# Edits to a 74-residue minibinder against a DUF1934 domain protein

The target is a DUF1934 domain-containing protein from Bacillota.

Target sequence: MNNIKMKITTVQTVDDAGNEDIIELVTEASMEHEHDYIIVNYDESDITESKGTRTRLKIYKDRLIVTKVGTLSSRMEFEENKSYSNLYTTPYGNFDLNFNTIAYKNGLDEHGKGTISIEYRIIFSGSEESYNKMIIDIF

Starting binder: MSEKKRIKDIEFEIDGITITATAIPDDDGYATVYINLYYEEDNQWVRLRKRVPADMNLEEIIAKVLRLILFFIL

This is the structural model for those sequences.
């Protein structure tokens, strides 16, 4: 169990003018190595009114599972060429999201350091789409 | 009152989160907004870059962006 630093960058393209929105999170986290996957945990801050939420990343060679438990509750699964529906539970309501993963690349070394990249679409309420690229850097 | 001027850093603090925002007009009727949120207690920060119509009020932009972060999990 090691303390690490992690940066998560999400680039979202909306479909009007091709503009990109960029969201970047930098946080300290803990890492545990398991046989088939790596676990990374960090605590959410008050930035999103989500204090009291713990986020866990289960990083497999071929997929990523992100769970949030606490004030926010969600489970997101990213596996290349697969779609998963998630219920995103917040203090302000519940939202049905569909995640369609276009590409998943695990570039972590044997020590769990490196870069994971995920290319995916989010479909809101069955009709509205966004294109997303998420890059997770572990140092 | 004002022309399309760069909105200098607006800094304020809510519940231990330091928020700074800067908007820079672009040539196409939009502005690029940079927002930084720093949470000292956990040594975390979030940075956002978003293009918005140049005439949108900065406070409305900040409120809209904060609500979006609530719906997108980092």
């Amino acid at each position: 169990m090691n303390n690490i630093k992690m940066k998560i960058t999400t680039v979202q393209t909306v479909d009007d003018a091709g503009n990109e929105d960029i969201i970047e999170l930098v946080t300290e986290a803990s890492m545990e190595h398991e046989h088939d996957y790596i676990i990374v945990n960090y605590d959410e801050s008050d930035i999103t009114e989500s204090k009291g939420t713990r986020t866990r990343l289960k990083i497999y060679k071929d997929r990523l599972i992100v769970t949030k438990v606490g004030t926010l509750s969600s489970r997101m699964e990213f596996e290349e060429n697969k779609s998963y529906s998630n219920l995103y539970t917040t203090p302000y309501g519940n939202f049905d999201l569909n995640f369609n993963t276009i590409a998943y690349k695990n570039g972590l070394d044997e020590h769990g350091k490196g870069t994971i990249s995920i290319e995916y679409r989010i479909i809101f309420s069955g009709s509205e789409e966004s294109y997303n690229k998420m890059i997770i850097d572990i140092f | 009152m004002s022309e399309k001027k760069r909105i200098k850093d607006i800094e304020f603090e809510i519940d231990g989160i330091t928020i700074t925002a800067t908007a820079i007009p672009d040539d196409d009727g939009y502005a690029t907004v940079y927002i930084n949120l720093y949470y000292e207690e956990d040594n975390q920060w979030v940075r956002l870059r978003k293009r918005v119509p140049a005439d949108m009020n900065l406070e409305e932009i900040i409120a809209k962006v904060l609500r979006l972060i609530l719906f997108f999990i980092l």

The structures and the binding outcomes below all come from computation; none was measured in a lab.

## The helix and strand 4

The first variant was N43S + F71N, and it is less likely to bind than the starting design, by the model, so the starting design remained the parent. In the parent, F71 on the binder's helix sat against the target's F95, while N43 on strand 4 only brushed V26 and E28. The variant had no reliable predicted pose, so there are no new contacts to compare. Polar asparagine is probably a poor replacement for an aromatic ring resting on another ring, though the edits were not separated.

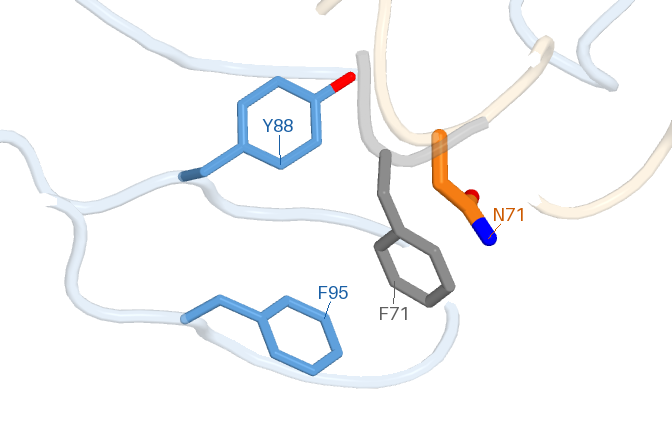
Close-up of F71N laid onto the earlier design's pose, with the old side chain in gray, the new one in orange and target residues Y88 and F95 in blue. These views use one predicted model apiece and draw its polar contacts as dashes; the text follows the consensus of the predictions, so the two can differ.

Next came L48K + R49L, neighbors on strand 4. This pair is expected to hurt binding badly, and the parent was kept. L48 had rested on the target's I23, and R49 had paired backbone to backbone with I22 while also covering it. Neither contact could be traced in the variant, whose pose was uncertain. A likely factor is the charge that lysine brings to a spot facing nonpolar I23.

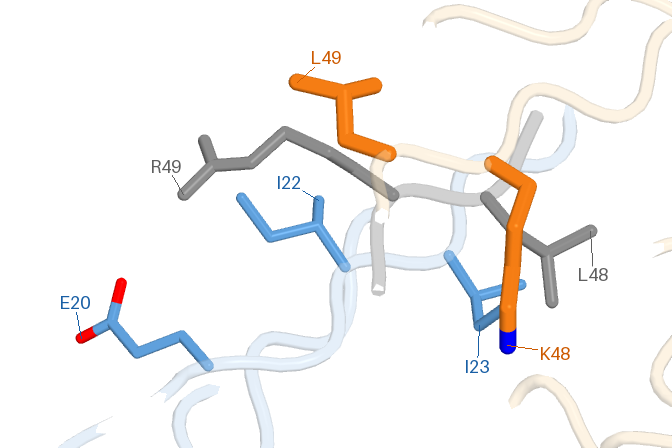
Close-up of L48K and R49L, with target residues E20, I22 and I23.

E41Q + R51E + F72M followed. By the model it is about as likely to bind as the parent, which stayed in place. Q41 lost the salt bridge E41 had made with the target's K51. E51 gained a hydrogen bond to N19, and M72 traded F72's contacts with Q12 and I122 for T10, Q12, D21 and I23, adding a backbone hydrogen bond to T10. The losses and gains may simply have offset each other.

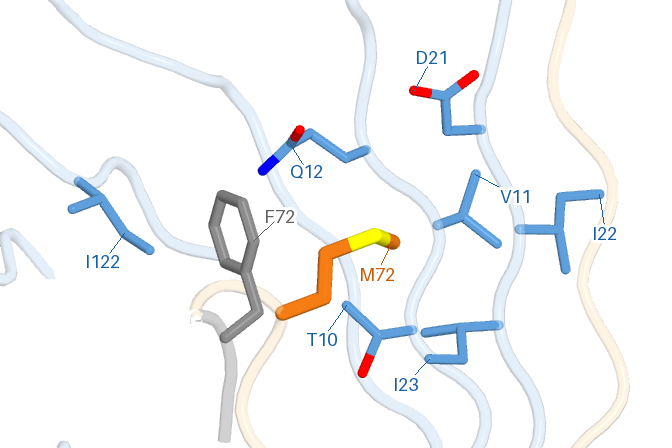
Close-up of F72M, with target residues T10, V11, Q12, D21, I22, I23 and I122.

The R49E + K50R variant returned to strand 4. It is expected to hurt binding severely, so it was dropped. In the parent, R49 paired with the target's I22 and K50 held a salt bridge with D21. No dependable pose emerged for the variant. K50R keeps its positive charge, whereas R49E puts a negative one near the target's E20 and D21; that repulsion is a plausible cause, but not an isolated one.

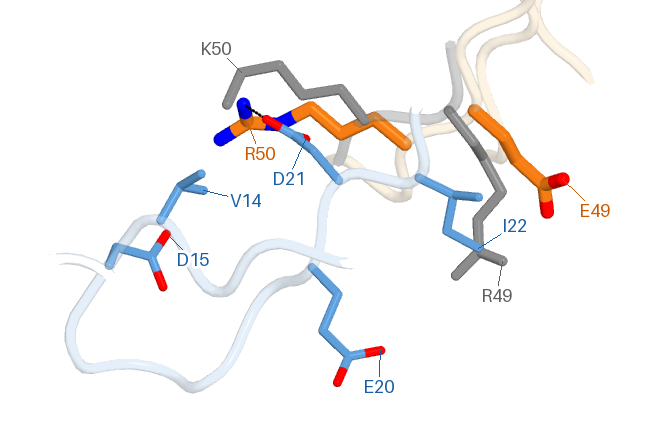
Close-up of R49E and K50R, with target residues V14, D15, E20, D21 and I22.

## The C-terminal tail and its neighbors

I73D + L74D changed the binder's last two residues. The variant is much less likely to bind, by the model, and the parent stood. I73 had touched the target's M76, while L74 lay against I23 and L25 and made backbone hydrogen bonds to Y42 and K68. With two aspartates the predicted pose was lost. Burying negative charge among nonpolar side chains is costly, which probably matters here.

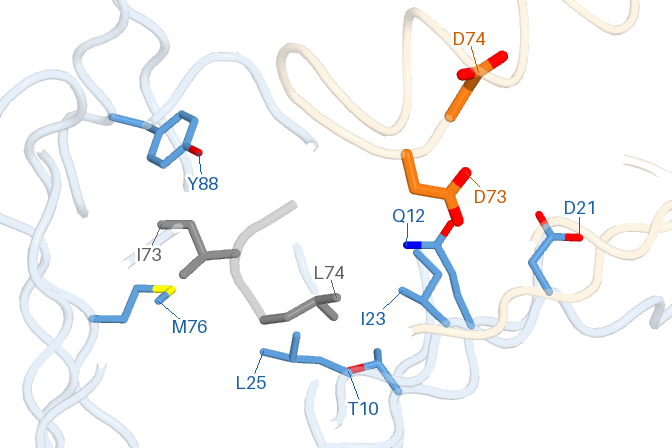
Close-up of I73D and L74D laid onto the earlier design's pose, with target residues T10, Q12, D21, I23, L25, M76 and Y88.

With Q44I + R47W, on strand 4, binding is again expected to suffer heavily, and the parent did not change. Q44's side chain had hydrogen-bonded to T27, S45 and the backbone of D43; R47 had paired with E24 and formed a salt bridge to it. The variant gave no trustworthy pose. Isoleucine cannot make Q44's side-chain hydrogen bonds, a likely part of the problem, but the effect of R47W cannot be separated.

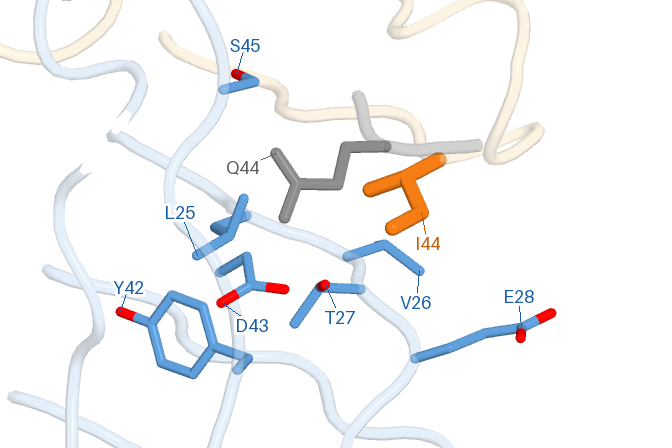
Close-up of Q44I laid onto the earlier design's pose, with target residues L25, V26, T27, E28, Y42, D43 and S45.

D42L + L74F is expected to help, and it became the new parent. D42, in a loop, had made only slight contact with the target's E44 and S45; L42 settled against D43. F74 moved onto I8, L57, V66 and M134, giving up L74's backbone hydrogen bonds. Nearby, N43 gained a hydrogen bond to E28. Removing a negative charge beside the target's acidic D43 and E44 may have contributed, though the two edits share the credit.

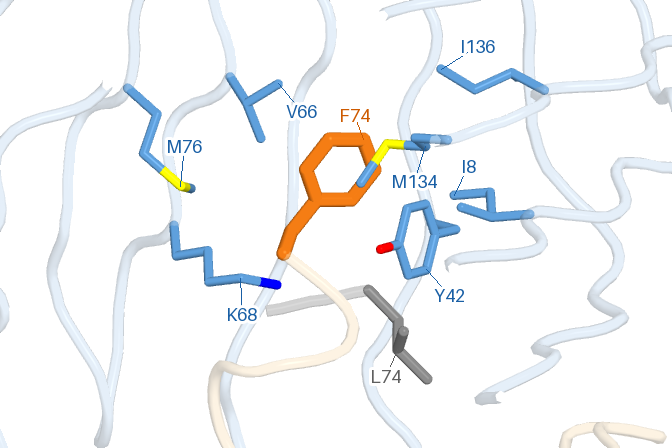
Close-up of L74F, with target residues I8, Y42, V66, K68, M76, M134 and I136.

On that parent, W45E + F72N was tried. It is more likely to bind, by the model, and was carried forward. E45 gave up W45's packing on V26 but kept the backbone pairing there. N72 exchanged F72's contact with F124 for a side-chain hydrogen bond to Q12 and a backbone one to T10. A polar side chain plausibly suits polar Q12. R67 also gained a salt bridge with E128, so no single change can be credited.

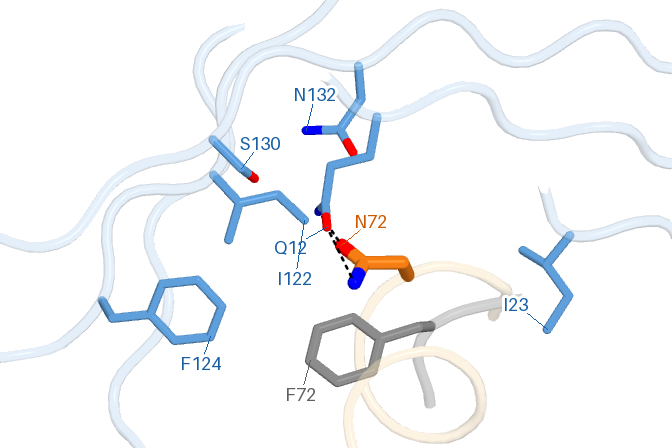
Close-up of F72N, with target residues Q12, I23, I122, F124, S130 and N132.

E45Y + F74E came next, and it is expected to hurt binding a great deal; the parent was retained. E45 had been pairing with V26 through its backbone, and F74 had been lying on I8, L25 and Y42. The variant's placement was too uncertain to read. Glutamate's charge is a poor match for that largely nonpolar patch, which is the likelier problem, although E45Y was never tested alone.

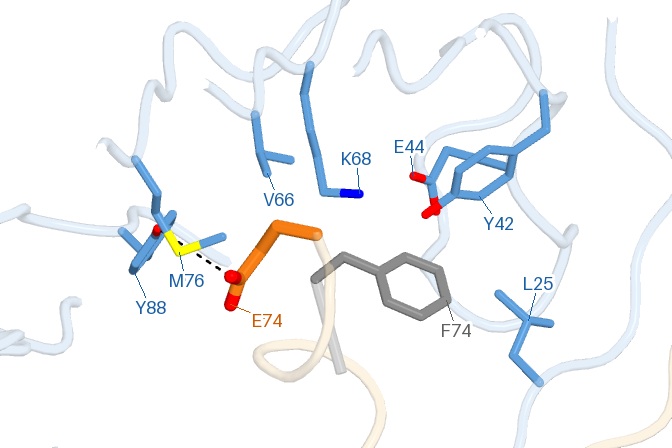
Close-up of F74E, with target residues L25, Y42, E44, V66, K68, M76 and Y88.

In Y39Q + F74D, an edit on strand 3 joined another at the tail. By the model this variant is far less likely to bind, and the parent held. Y39 had touched the target's S45, and F74 still had its patch of I8, L25 and Y42. Once more the pose fell apart. Aspartate presents the same mismatch of charge against nonpolar surface, but Y39Q may also have contributed.

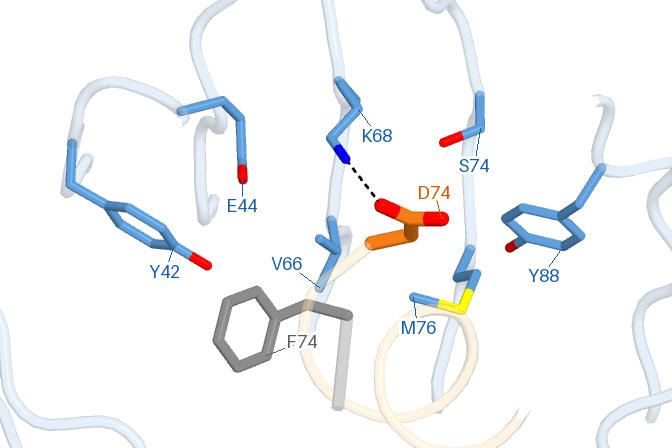
Close-up of F74D, with target residues Y42, E44, V66, K68, S74, M76 and Y88.

## The upper helix and the loop before strand 4

I17Y + L70F is less likely to bind, by the model, so the parent remained. Locally, the contacts grew: Y17 touched S45, D46 and I47 and hydrogen-bonded to the backbone of the last two, while F70 added T48 to Y88 and T90 and kept its backbone hydrogen bond to Y88. Elsewhere, Q44 lost its hydrogen bonds to S45, and V46 came away from I47. Two bulkier side chains may have disturbed their neighbors.

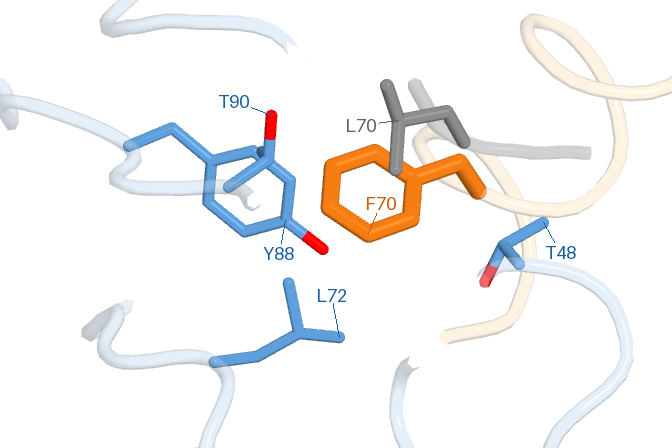
Close-up of L70F, with target residues T48, L72, Y88 and T90.

L68F was tested by itself. It is expected to help, and it was carried forward. L68, on the helix, had touched only the target's D21; F68 reached D21, I22 and I23. R51 lost a hydrogen bond to N19 in the process. Since nothing else was edited, the predicted gain belongs to this edit, probably because the larger nonpolar side chain covers more of the two isoleucines.

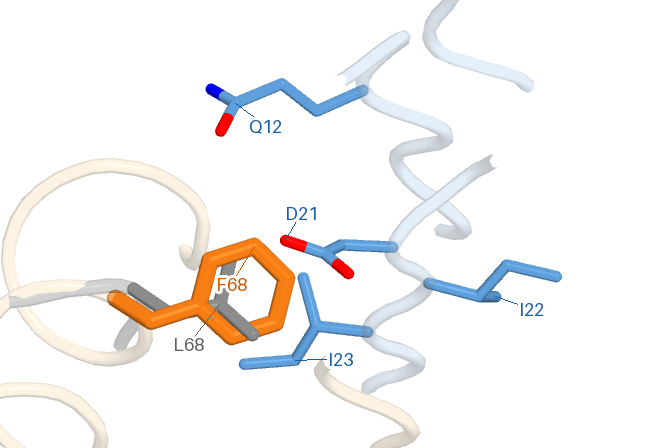
Close-up of L68F, with target residues Q12, D21, I22 and I23.

L42R + R47N made no real difference to expected binding, and the parent was kept. R42 replaced L42's packing on D43 and S45 with a hydrogen bond to the backbone of E44. N47 lost the salt bridge with E24 but preserved the backbone pairing. E41's salt bridge with K51 also disappeared, while Y39 and Q44 picked up I47. That retained pairing may be why losing the charge contact at 47 cost so little.

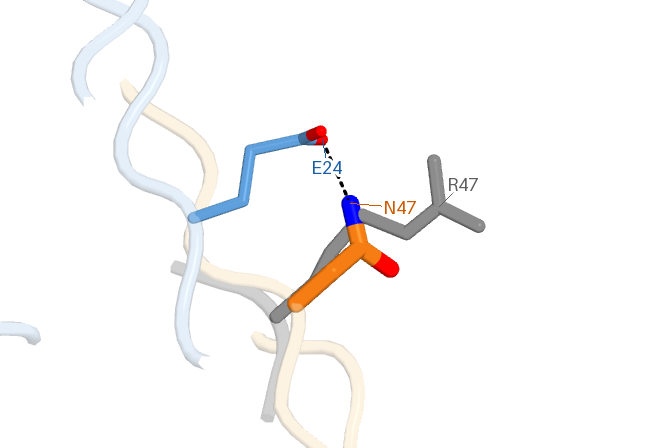
Close-up of R47N, with target residue E24.

## Strand 4 and the tail together

N43R + F74L is more likely to bind, by the model, and became the parent. N43's hydrogen bond to E28 gave way to a salt bridge from R43. L74 kept the backbone hydrogen bonds to Y42 and K68, and its packing spread from I8, M76 and M134 to include V66 and F78. Arginine's positive charge suits acidic E28, and leucine suits the nonpolar pocket; how much each contributed is unknown.

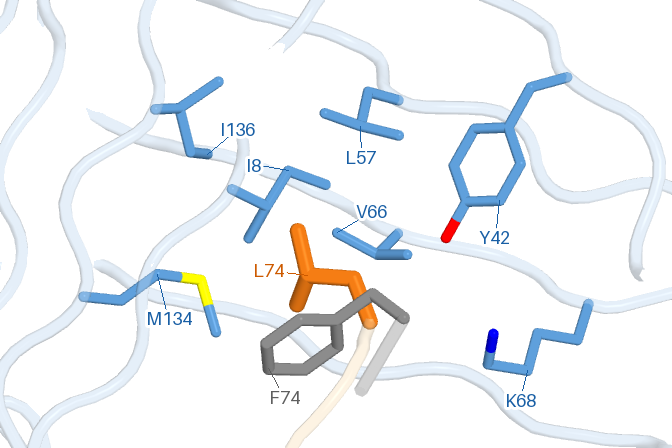
Close-up of F74L, with target residues I8, Y42, L57, V66, K68, M134 and I136.

For R49K + L74M, binding is expected to be about the same, so the parent stayed. K49 kept its pairing with I22 but lost R49's side-chain hydrogen bond to the backbone of E20. M74 lost contact with I8 and V66, gained Y120, and kept only the backbone hydrogen bond to Y42. Both edits preserve the general character of the side chain, which fits the small effect.

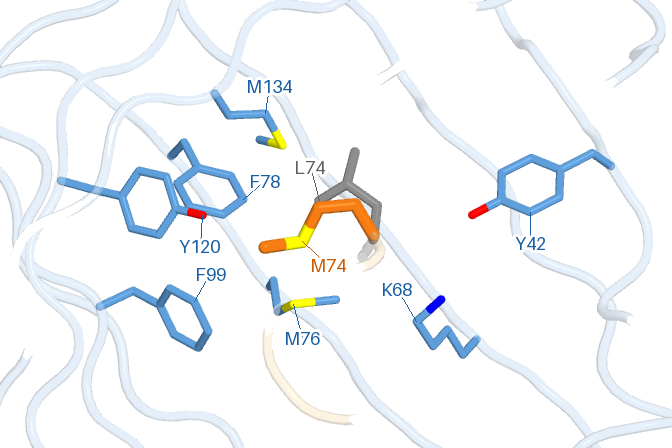
Close-up of L74M, with target residues Y42, K68, M76, F78, F99, Y120 and M134.

R47K + L48V also left the prediction roughly level, and it was not carried forward. K47 held the backbone pairing with E24 without the salt bridge, and V48 still rested on I23. L74 lost its contact with M76. Valine is smaller than leucine but equally nonpolar, which probably explains why I23 accepted it.

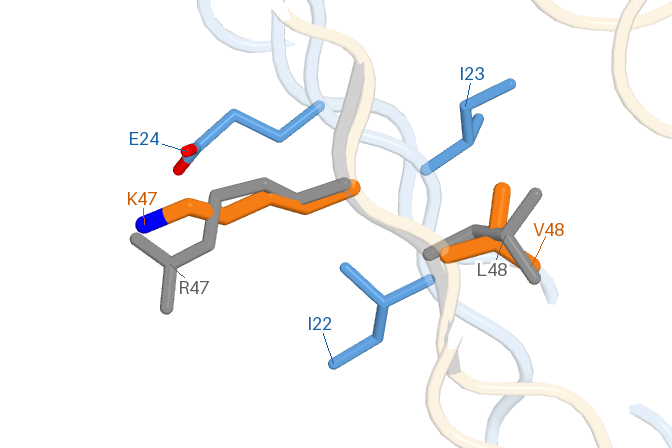
Close-up of R47K and L48V, with target residues I22, I23 and E24.

R47S + L48F is expected to hurt binding severely, and the parent stood. Yet S47 kept the pairing with E24, and F48 touched both D21 and I23. The losses lay nearby: E41's salt bridge with K51, and R51's contacts with N19 and D21. Phenylalanine's bulk may be at fault, but these contacts don't fully explain so large a drop.

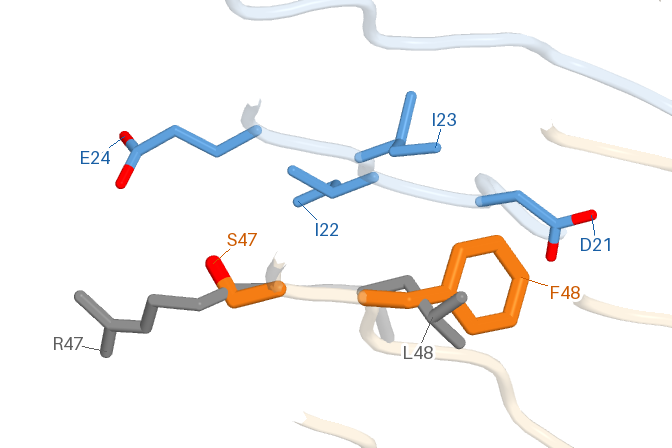
Close-up of R47S and L48F, with target residues D21, I22, I23 and E24.

V46I + R49K + I73K is expected to help, and it replaced the parent. I46 kept V46's contacts with I23 and I47, and K49 still paired with and covered I22. K73 stayed against I23 and L25 and added a salt bridge with E44, despite sitting close to the like-charged K68. That new charge pairing is a reasonable candidate for the gain, but the three edits were not separated.

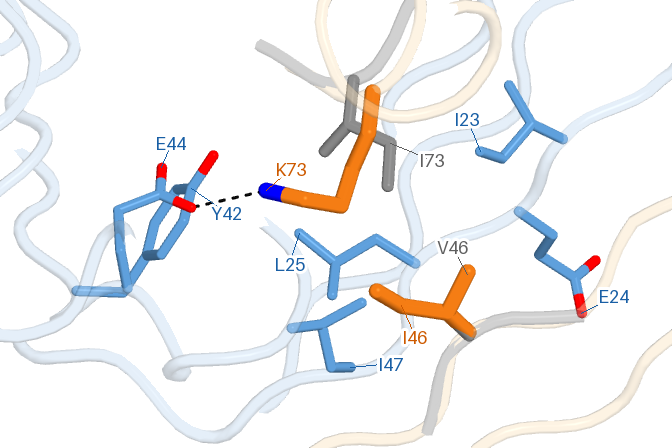
Close-up of V46I and I73K, with target residues I23, E24, L25, Y42, E44 and I47.

## Strand 2

I17V, tested alone, is about as likely to bind as the parent, by the model, so the parent was kept. I17 had only grazed the target's I47, and V17 made no lasting contact. L66 and I69 moved onto I47, while E41, L42 and I46 each lost a contact. With so little resting on this side chain, trimming it probably changed little.

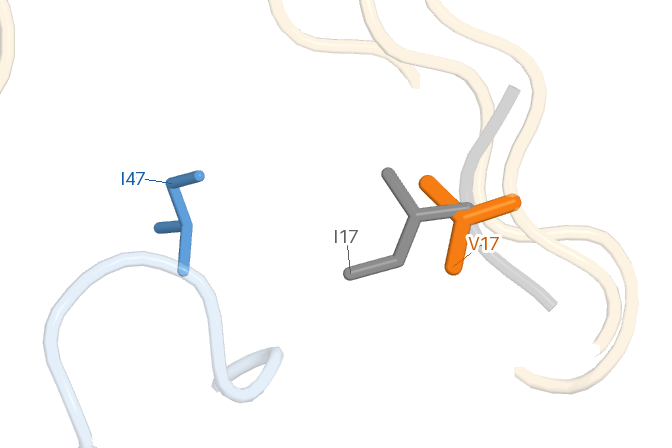
Close-up of I17V, with target residue I47.

## The best design

The best design is therefore the V46I + R49K + I73K variant, which is far more likely to bind than the starting design, by the model.

Best binder: MSEKKRIKDIEFEIDGITITATAIPDDDGYATVYINLYYEELRQEIRLKKRVPADMNLEEIIAKVLRFILFNKL

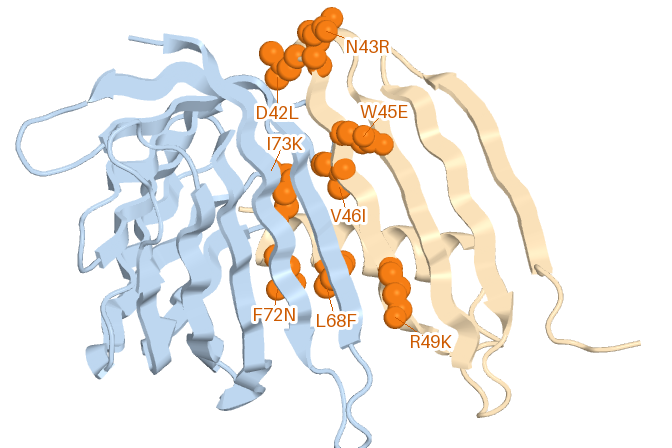
The whole final complex, with the target in pale blue, the binder in pale orange and the side chains that differ from the start as orange spheres.

## What this target wants from a binder

The predictions favor a nonpolar side chain at 74, set among I8, L57, V66, M76 and M134. Leucine, phenylalanine and methionine all kept a pose there, while every variant with an acid at 74 did badly, always alongside another edit. At 73, lysine can touch I23 and L25 and still reach E44.

Strand 4 carries much of the interface by pairing with the target's strand from I22 to V26. Position 48 favors a modest nonpolar side chain facing I23: valine was tolerated, while lysine and phenylalanine appeared only in poor pairs. Positive charge fits at 43, 49 and 50, near E28, E20 and D21. Position 47 is more forgiving, since asparagine and lysine cost little, and Q44 is best left polar.

On the helix, phenylalanine at 68 has the clearest support, having been tested alone. An aromatic at 71 and asparagine at 72 also look favorable, though those edits came in pairs. The main things to avoid are acids in the tail's pocket and, more tentatively, added bulk at 17, 48 and 70.